The starting design was a 126-residue nanobody directed at a HicA family addiction module toxin from a Dehalococcoidia bacterium.

Target sequence: MGQRLPRVSWRECNKVLKRDGWYEVRQSGDHHHYAHPSKLGLVTIPEQVTLAMPLLKSVLKQAAISNEQFIKLLKGRD

Starting nanobody: QVQLVESGGGLVQAGDSLRLSCAASGRTDDIIYVAWFRQAPGKEREFVAAILWKVGIPYYADSVRGRFTISKDNAKNTVNLRMNSLKSEDTAIYYCAAWVNPWGGNRYNPSDYEYWGQGTQVTVSS

Structure prediction before any mutation:
């Protein structure tokens, strides 16, 4: 049973955040900032074609999204 | 570079309603939250309500939930606090505050808000 995170773009990560209920609330240059209706804190992703794996793991921790849930949301119905 | 001006305070009787307004100007596109805090004499500022500036999601302290309503008038860049069923314990100076720091913090913590109005007094007589 592998929960290995795939390599994703910032746009794919943005799609996952939005499917989890995050709203983009501000952009600072190439950084996009998100807030959630019920989760505390903010999440930030930079406009990178491929997010570095430590960055993606940090984003998921801040967003309280498991690797399993991330993969599920990434594969979600368009 | 956000300026906030409160208005609408006054002296009212217990059970009355009152509407506070907070007009925002300057770099208002930078705002993430606008909140109301209040401070009674000799006490620390306490969170009352907040609104997520861009999307309008409201947040309330337990002590005011169901009695107070926070809303934003997008055309006027104004945040309103309608206070119903006022009690003597609601007596305080009410401050409007804005949060612009995109890299984190706690929406309920006054230390995370960078810009503050001058305050408006609300006094509820019993």
């Amino acid at each position: 049973m592998g929960q290995r995170l795939p390599r994703v773009s910032w746009r794919e990560c943005n799609k996952v955040l939005k499917r989890d209920g995050w709203y983009e609330v501000r952009q600072s240059g190439d950084h996009h900032h998100y807030a959630h209706p019920s989760k505390l804190g903010l999440v930030t992703i930079p406009e990178q074609v491929t997010l570095a794996m430590p960055l993606l793991k940090s984003v998921l921790k801040q967003a309280a999204i498991s690797n399993e849930q991330f993969i599920k949301l990434l594969k979600g119905r368009d | 570079q956000v300026q906030l001006v409160e208005s609408g305070g006054g002296l009212v009787q217990a059970g009355d309603s009152l509407r506070l307004s907070c007009a925002a100007s300057g770099r208002t596109d930078d705002i993430i939250y606008v909140a109301w805090f209040r401070q009674a004499p000799g006490k620390e500022r306490e969170f009352v309500a907040a609104i997520l500036w861009k999307v309008g999601i409201p947040y309330y302290a337990d002590s005011v939930r169901g009695r107070f309503t926070i809303s934003k008038d997008n055309a006027k860049n104004t945040v309103n606090l309608r206070m119903n069923s006022l009690k003597s314990e609601d007596t305080a100076i009410y401050y409007c505050a804005a949060w612009v720091n995109p890299w984190g913090g706690n929406r309920y913590n006054p230390s995370d808000y960078e810009y503050w109005g001058q305050g408006t007094q609300v006094t509820v007589s019993s």

With both chains numbered sequentially, CDR1 sat against target Arg26 and Leu42, while CDR2 covered target Tyr23, Val25, Ala35 and Pro37. CDR3 reached target Arg26 and His33 on the strands, and Lys39 and Leu40 in a loop. All structures here were computed, and every binding outcome is a prediction drawn from them, not a measurement. Each mutant was made from and compared with the baseline, the best design up to that point.

## Mutant 1: positions 30 and 32

In CDR1, Asp30 to Gly was paired with Ile32 to Arg. Asp30 had a salt bridge and a backbone hydrogen bond to target Arg26, and Ile32 lay against target Arg26 and Leu42. The pair was predicted to diminish binding sharply, leaving no reliable pose. Trading a negative charge for a positive one near Arg26 may have caused repulsion.

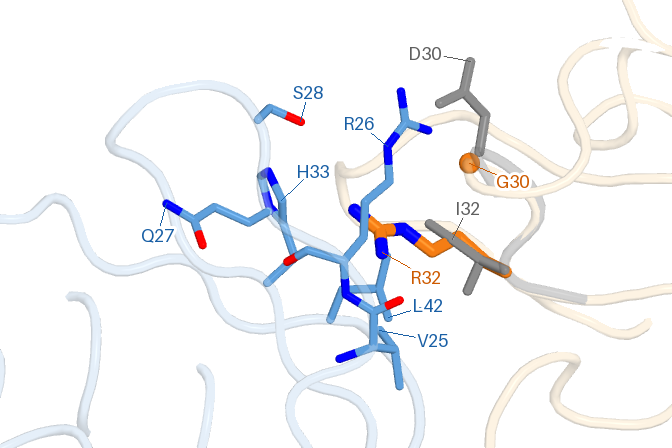
Asp30 to Gly and Ile32 to Arg overlaid on the baseline pose near target Arg26 and Leu42, with old side chains gray, new ones orange and target residues blue. Each close-up shows one of several predicted models, with close polar atoms joined by dashes; the text goes by what most predictions agree on, which may be fewer bonds.

## Mutant 2: positions 52, 107 and 108

Leu52 to Trp in CDR2 came with Arg107 to Asp and Tyr108 to Pro in CDR3. Leu52 had touched target Val25 and Ala35. The other two rested on target Leu40, with Arg107 also hydrogen bonding to the target's Lys39 backbone.

This mutant was predicted to boost binding and became the baseline. Trp52 added target Tyr23, His36 and Pro37 to the leucine's contacts, Asp107 kept only Leu40, and Pro108 made no lasting contact. The pose shifted, bringing binder Tyr33 onto target Leu40 and Gly41, while binder Asp30 lost its salt bridge and Ile57 left target Tyr23. The broad indole plausibly covered this mostly nonpolar patch better, though it was not tested alone.

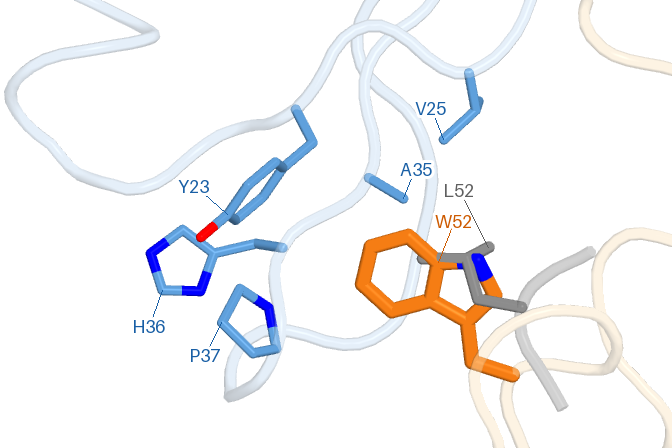
Leu52 to Trp among target Tyr23, Val25, Ala35, His36 and Pro37.

## Mutant 3: position 33

Tyr33 to His changed a CDR1 ring that lay on target Leu40, Gly41 and Leu42 and hydrogen bonded to the Gly41 backbone. It was predicted to be very harmful, and the model could not place the nanobody with confidence. The smaller, more polar ring probably suited the leucines poorly.

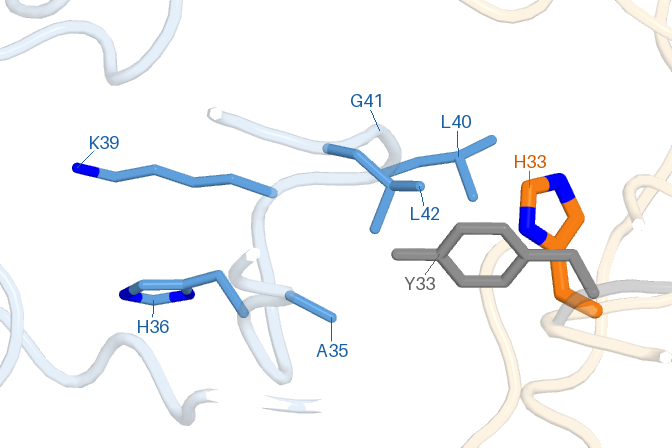
Tyr33 to His overlaid on the baseline pose beside target Leu40, Gly41 and Leu42.

## Mutant 4: positions 33 and 114

Tyr33 to Phe, at the same site on target Leu40 through Leu42, accompanied Glu114 to Asp at a CDR3 position without stable target contact. Predicted to be helpful, both edits were carried forward. Phe33 kept the packing without the hydrogen bond, Asp114 stayed clear, and binder Asp107 left target Leu40. A nonpolar ring seemed sufficient here, although the gain could not be assigned to either edit.

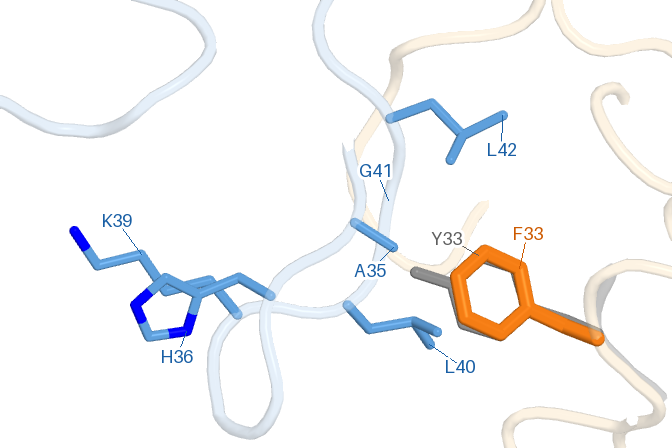
Tyr33 to Phe against target Leu40, Gly41 and Leu42.

## Mutant 5: position 102

Pro102 to Tyr replaced a CDR3 residue that nestled against target Arg26 and His33, with a backbone hydrogen bond to His33. The edit was predicted to diminish binding greatly, and no dependable pose emerged. Proline's compact ring may both fit the space and hold the loop in shape.

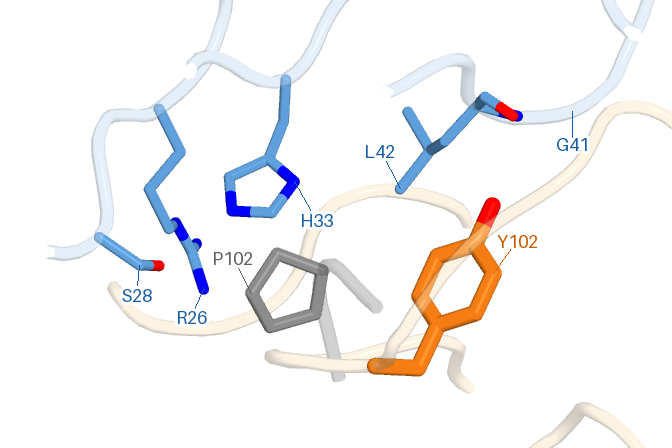
Pro102 to Tyr overlaid on the baseline pose near target Arg26 and His33.

## Mutant 6: position 99

Trp99 to Leu altered a CDR3 residue resting on target Gly41 and Leu42. It was predicted to boost binding and joined the baseline. Leu99 only grazed target Leu42, so the contacts did not explain the gain. The smaller side chain may have eased crowding.

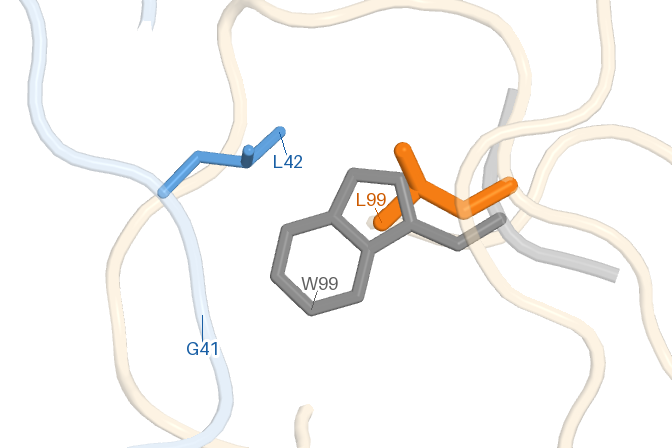
Trp99 to Leu beside target Gly41 and Leu42.

## Mutant 7: positions 50, 102 and 106

Ala50 to Ile, Pro102 to Arg and Asn106 to Gln came together. Ala50 in CDR2 had touched target Leu40, Pro102 sat on target Arg26 and His33, and Asn106 in CDR3 hydrogen bonded to the target's Gln62 backbone. The set was predicted to be strongly harmful, with no trustworthy pose. Losing the proline might have sufficed, particularly with arginine placed beside Arg26.

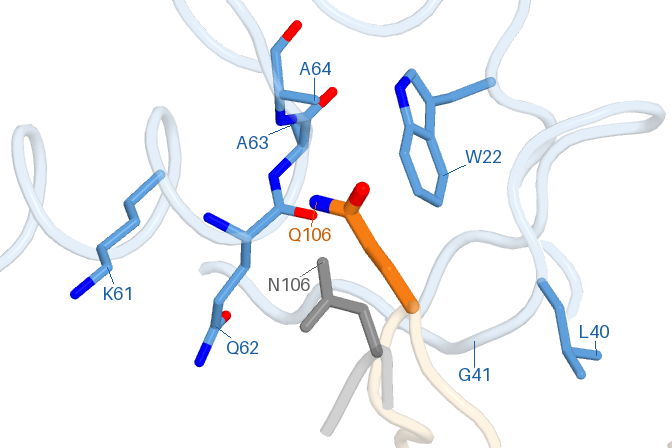
Asn106 to Gln overlaid on the baseline pose near target Lys61, Gln62 and Ala63.

## Mutant 8: positions 100, 102 and 105

Within CDR3, Val100 to Asp was combined with Pro102 to Tyr and Gly105 to Val. The original backbones had hydrogen bonded to target Arg26, His33 and Leu42, respectively. Binding was predicted to diminish steeply, and the pose was uncertain. Tyr102 had been predicted to be very harmful alone, so little could be learned about the other edits.

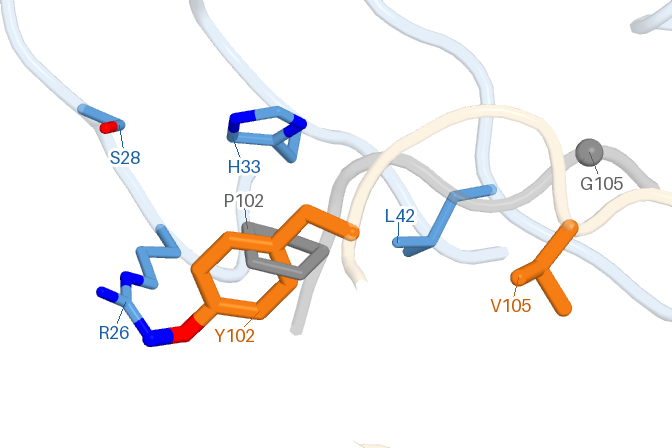
Pro102 to Tyr and Gly105 to Val near target Arg26, His33 and Leu42.

## Mutant 9: positions 57, 106 and 108

This mutant carried Ile57 to Ala, Asn106 to Pro and Pro108 to Ala. Ile57 in CDR2 had leaned on target Pro37, Asn106 met target Gln62, and Pro108 brushed target Leu40. Together the edits were predicted to be very harmful, and no clear binding mode remained. Reduced cover over Pro37 or a reshaped CDR3 could have been responsible.

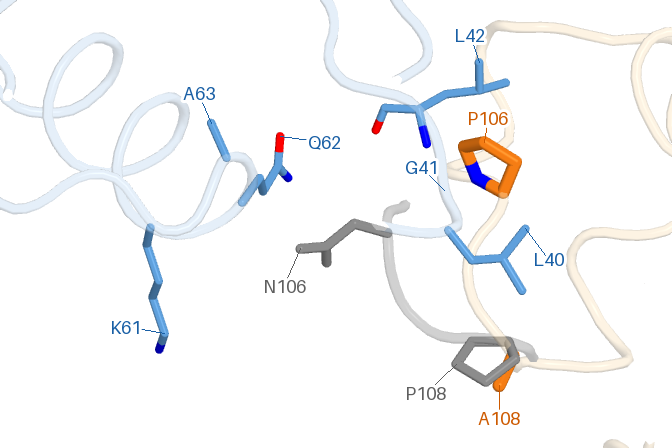
Asn106 to Pro and Pro108 to Ala overlaid on the baseline pose near target Leu40 and Gln62.

## Mutant 10: position 30

Asp30 to Gln changed a residue now linked to target Arg26 only by a backbone hydrogen bond. It was predicted to be harmless but no real improvement, so Asp30 stayed. Gln30 kept that bond, suggesting the charge was dispensable in this pose.

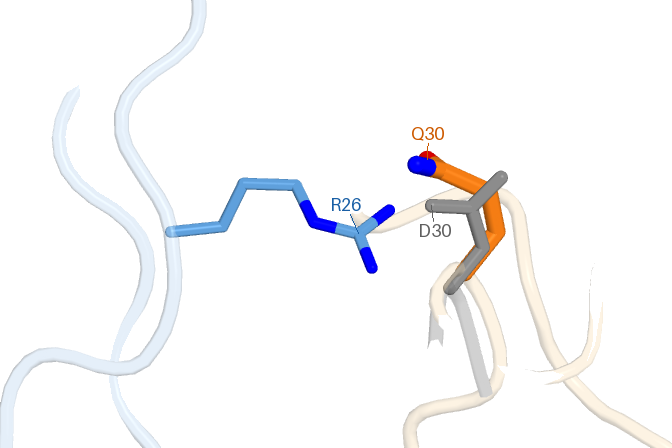
Asp30 to Gln next to target Arg26.

## Mutant 11: positions 50, 57 and 102

The edits were Ala50 to Val beside target Leu40, Ile57 to Leu at target Pro37, and Pro102 to Leu at target Arg26 and His33. They were predicted to diminish binding severely, without a credible pose. All stayed nonpolar, so shape probably mattered, perhaps again at the proline.

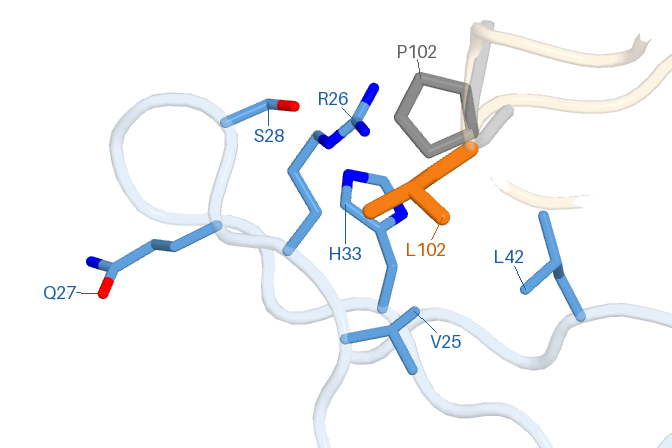
Pro102 to Leu overlaid on the baseline pose near target Arg26 and His33.

## Mutant 12: positions 59 and 105

Tyr59 to Met was paired with Gly105 to Tyr. Tyr59 in CDR2 had covered target Pro37, Ser38 and Leu40 and hydrogen bonded to the target's His36 backbone, while Gly105 paired backbone to backbone with target Leu42. The pair was predicted to be highly harmful, and placement was unreliable. Methionine lacks tyrosine's ring and hydroxyl, and bulk at 105 may have blocked the backbone's approach.

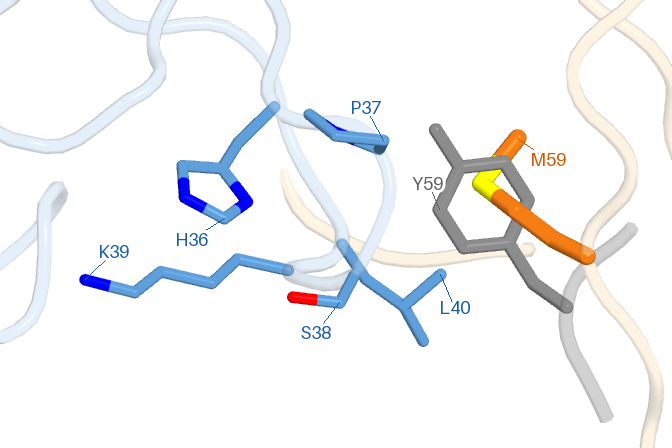
Tyr59 to Met along target His36 through Leu40.

## Mutant 13: positions 33, 52 and 105

Phe33 to Tyr, Trp52 to Ile and Gly105 to Pro were combined. Phe33 had lain on target Leu40 through Leu42, Trp52 spanned the patch from target Tyr23 to Pro37, and Gly105 bonded to target Leu42. Binding was predicted to diminish greatly. Tyr33 regained its hydrogen bond to target Gly41, but Ile52 only skimmed its patch, Pro105 lost contact, and binder Ala50 left target Leu40. Isoleucine was probably too small, and proline has no backbone NH to donate.

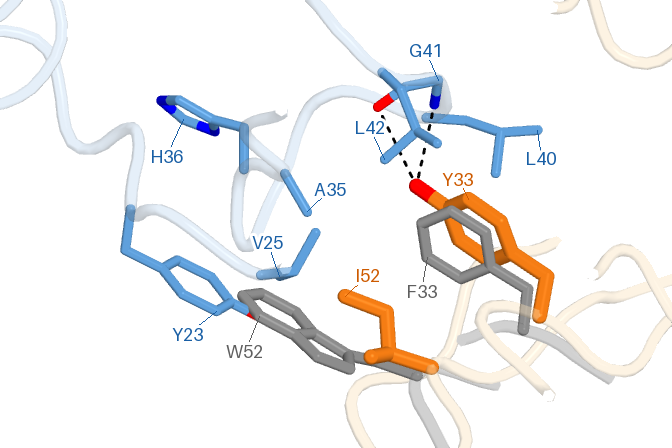
Phe33 to Tyr and Trp52 to Ile near target Tyr23, Ala35, Leu40 and Gly41.

## Mutant 14: positions 33, 52 and 103

Phe33 to Tyr and Trp52 to Ile recurred at those same target patches, now with Trp103 to Tyr. Trp103 in CDR3 had covered target Ser28, His31, His33 and Thr44. This combination was predicted to be very harmful. Tyr33 bonded to target Gly41, Ile52 again made only glancing contact, and Tyr103 missed target Ser28. Binder Ala50 left target Leu40, and binder Pro102 lost its hydrogen bond. Shrinking both tryptophans likely loosened the fit.

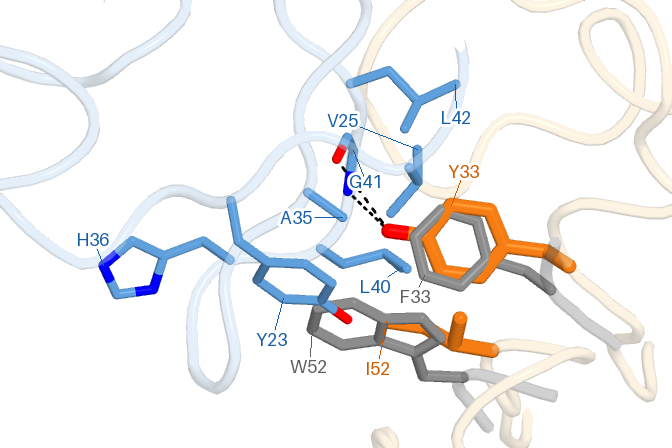
Phe33 to Tyr and Trp52 to Ile near target Tyr23, Val25, Leu40 and Leu42.

## Mutant 15: positions 52 and 105

Trp52 to Ile, over target Tyr23 and its neighbors, came with just Gly105 to Pro at target Leu42. These two were predicted to diminish binding heavily. Ile52 scarcely reached target Tyr23 and Ala35, Pro105 disengaged, and binder Pro102 lost its bond to target His33. The predicted loss thus did not require Tyr33. Ile52 was the common suspect in all three of these mutants, but was never isolated.

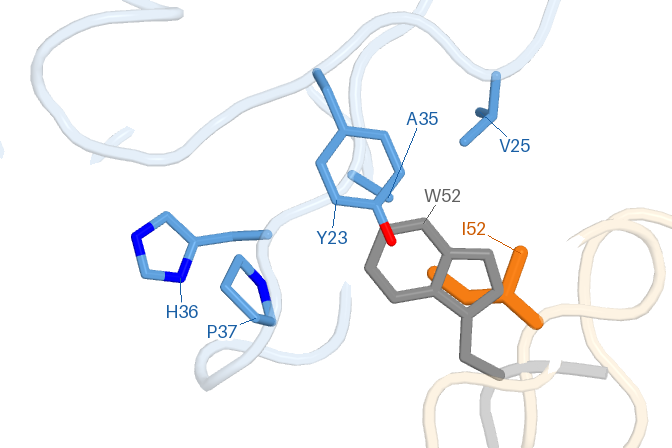
Trp52 to Ile among target Tyr23, Val25, Ala35, His36 and Pro37.

## Mutant 16: positions 30, 33 and 100

Asp30 to Ser, Phe33 to Arg and Val100 to Thr were made together. Asp30 and Val100 had backbone hydrogen bonds to target Arg26, and Phe33 covered target Leu40 through Leu42. The mutant was predicted to be severely harmful and gave no convincing pose. A charge against the leucines seemed the likeliest cause.

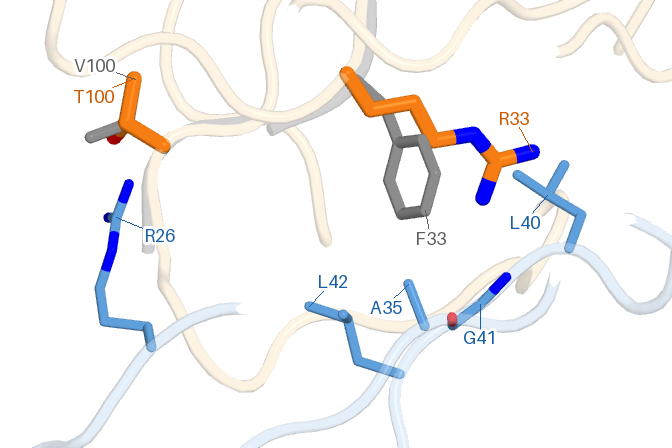
Phe33 to Arg and Val100 to Thr overlaid on the baseline pose near target Arg26, Leu40 and Leu42.

## Mutant 17: position 101

Asn101 to Tyr changed a CDR3 residue that lightly touched target Leu42. It was predicted to be harmful, though less drastically than the other setbacks. Tyr101 found no stable contact. Binder Leu99 settled onto target Leu42, but binder Trp103 left target His33 and Thr44, and Asn106 lost its bond to target Gln62. The asparagine may have supported the loop's shape.

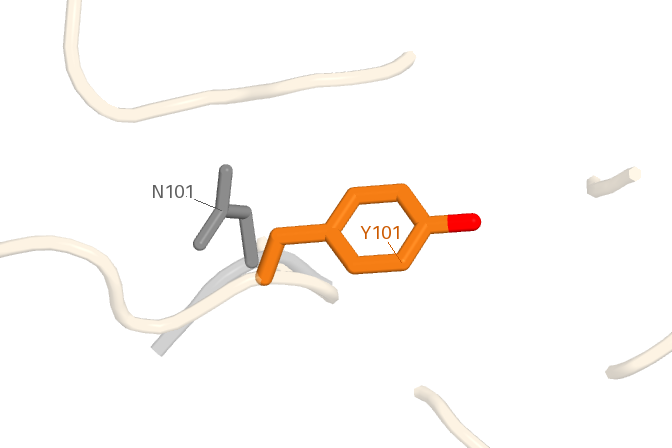
Asn101 to Tyr, with no target residue close enough to draw.

## The final design and what the target favors

Mutant 6 was the best overall, with a confidently modeled interface and binding predicted to be far stronger than at the start. It carried Tyr33 to Phe, Leu52 to Trp, Trp99 to Leu, Arg107 to Asp, Tyr108 to Pro and Glu114 to Asp.

Final nanobody: QVQLVESGGGLVQAGDSLRLSCAASGRTDDIIFVAWFRQAPGKEREFVAAIWWKVGIPYYADSVRGRFTISKDNAKNTVNLRMNSLKSEDTAIYYCAALVNPWGGNDPNPSDYDYWGQGTQVTVSS

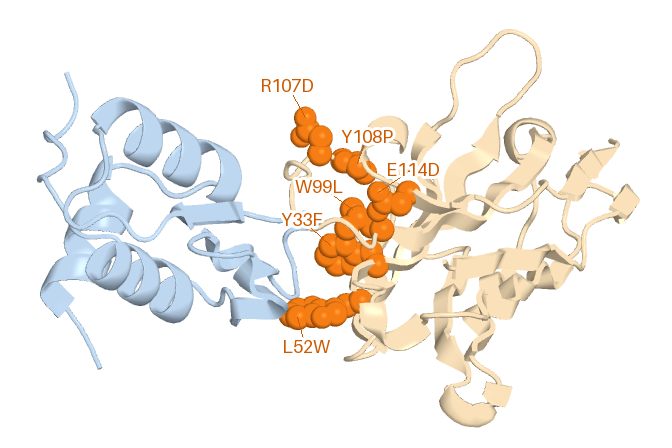
The final complex, with the target pale blue, the binder pale orange and side chains differing from the start as orange spheres.

The predictions favored broad aromatic cover: binder Trp52 over target Tyr23, Val25 and Ala35 through Pro37, and binder Phe33 on target Leu40 through Leu42. Binder Phe47, Ala50, Ile57 and Tyr59 completed the packing around target Pro37 and Leu40, while binder Trp103 covered target His31 and His33.

In CDR3, they favored Pro102 against target Arg26 and His33, Asn at 101, and Leu over Trp at 99. Gly105 and Asn106 bonded to the target backbone at Leu42 and Gln62, though neither was edited alone. Target Arg26 was held by binder Ile32 and the backbones of positions 30 and 100, with no apparent need for a salt bridge.

The clearest things to avoid were His at binder position 33 and Tyr at 101 or 102. On evidence from combined edits, the predictions also disfavored Ile at 52, other replacements for Pro102 or Gly105, and arginine near target Arg26 or the leucines.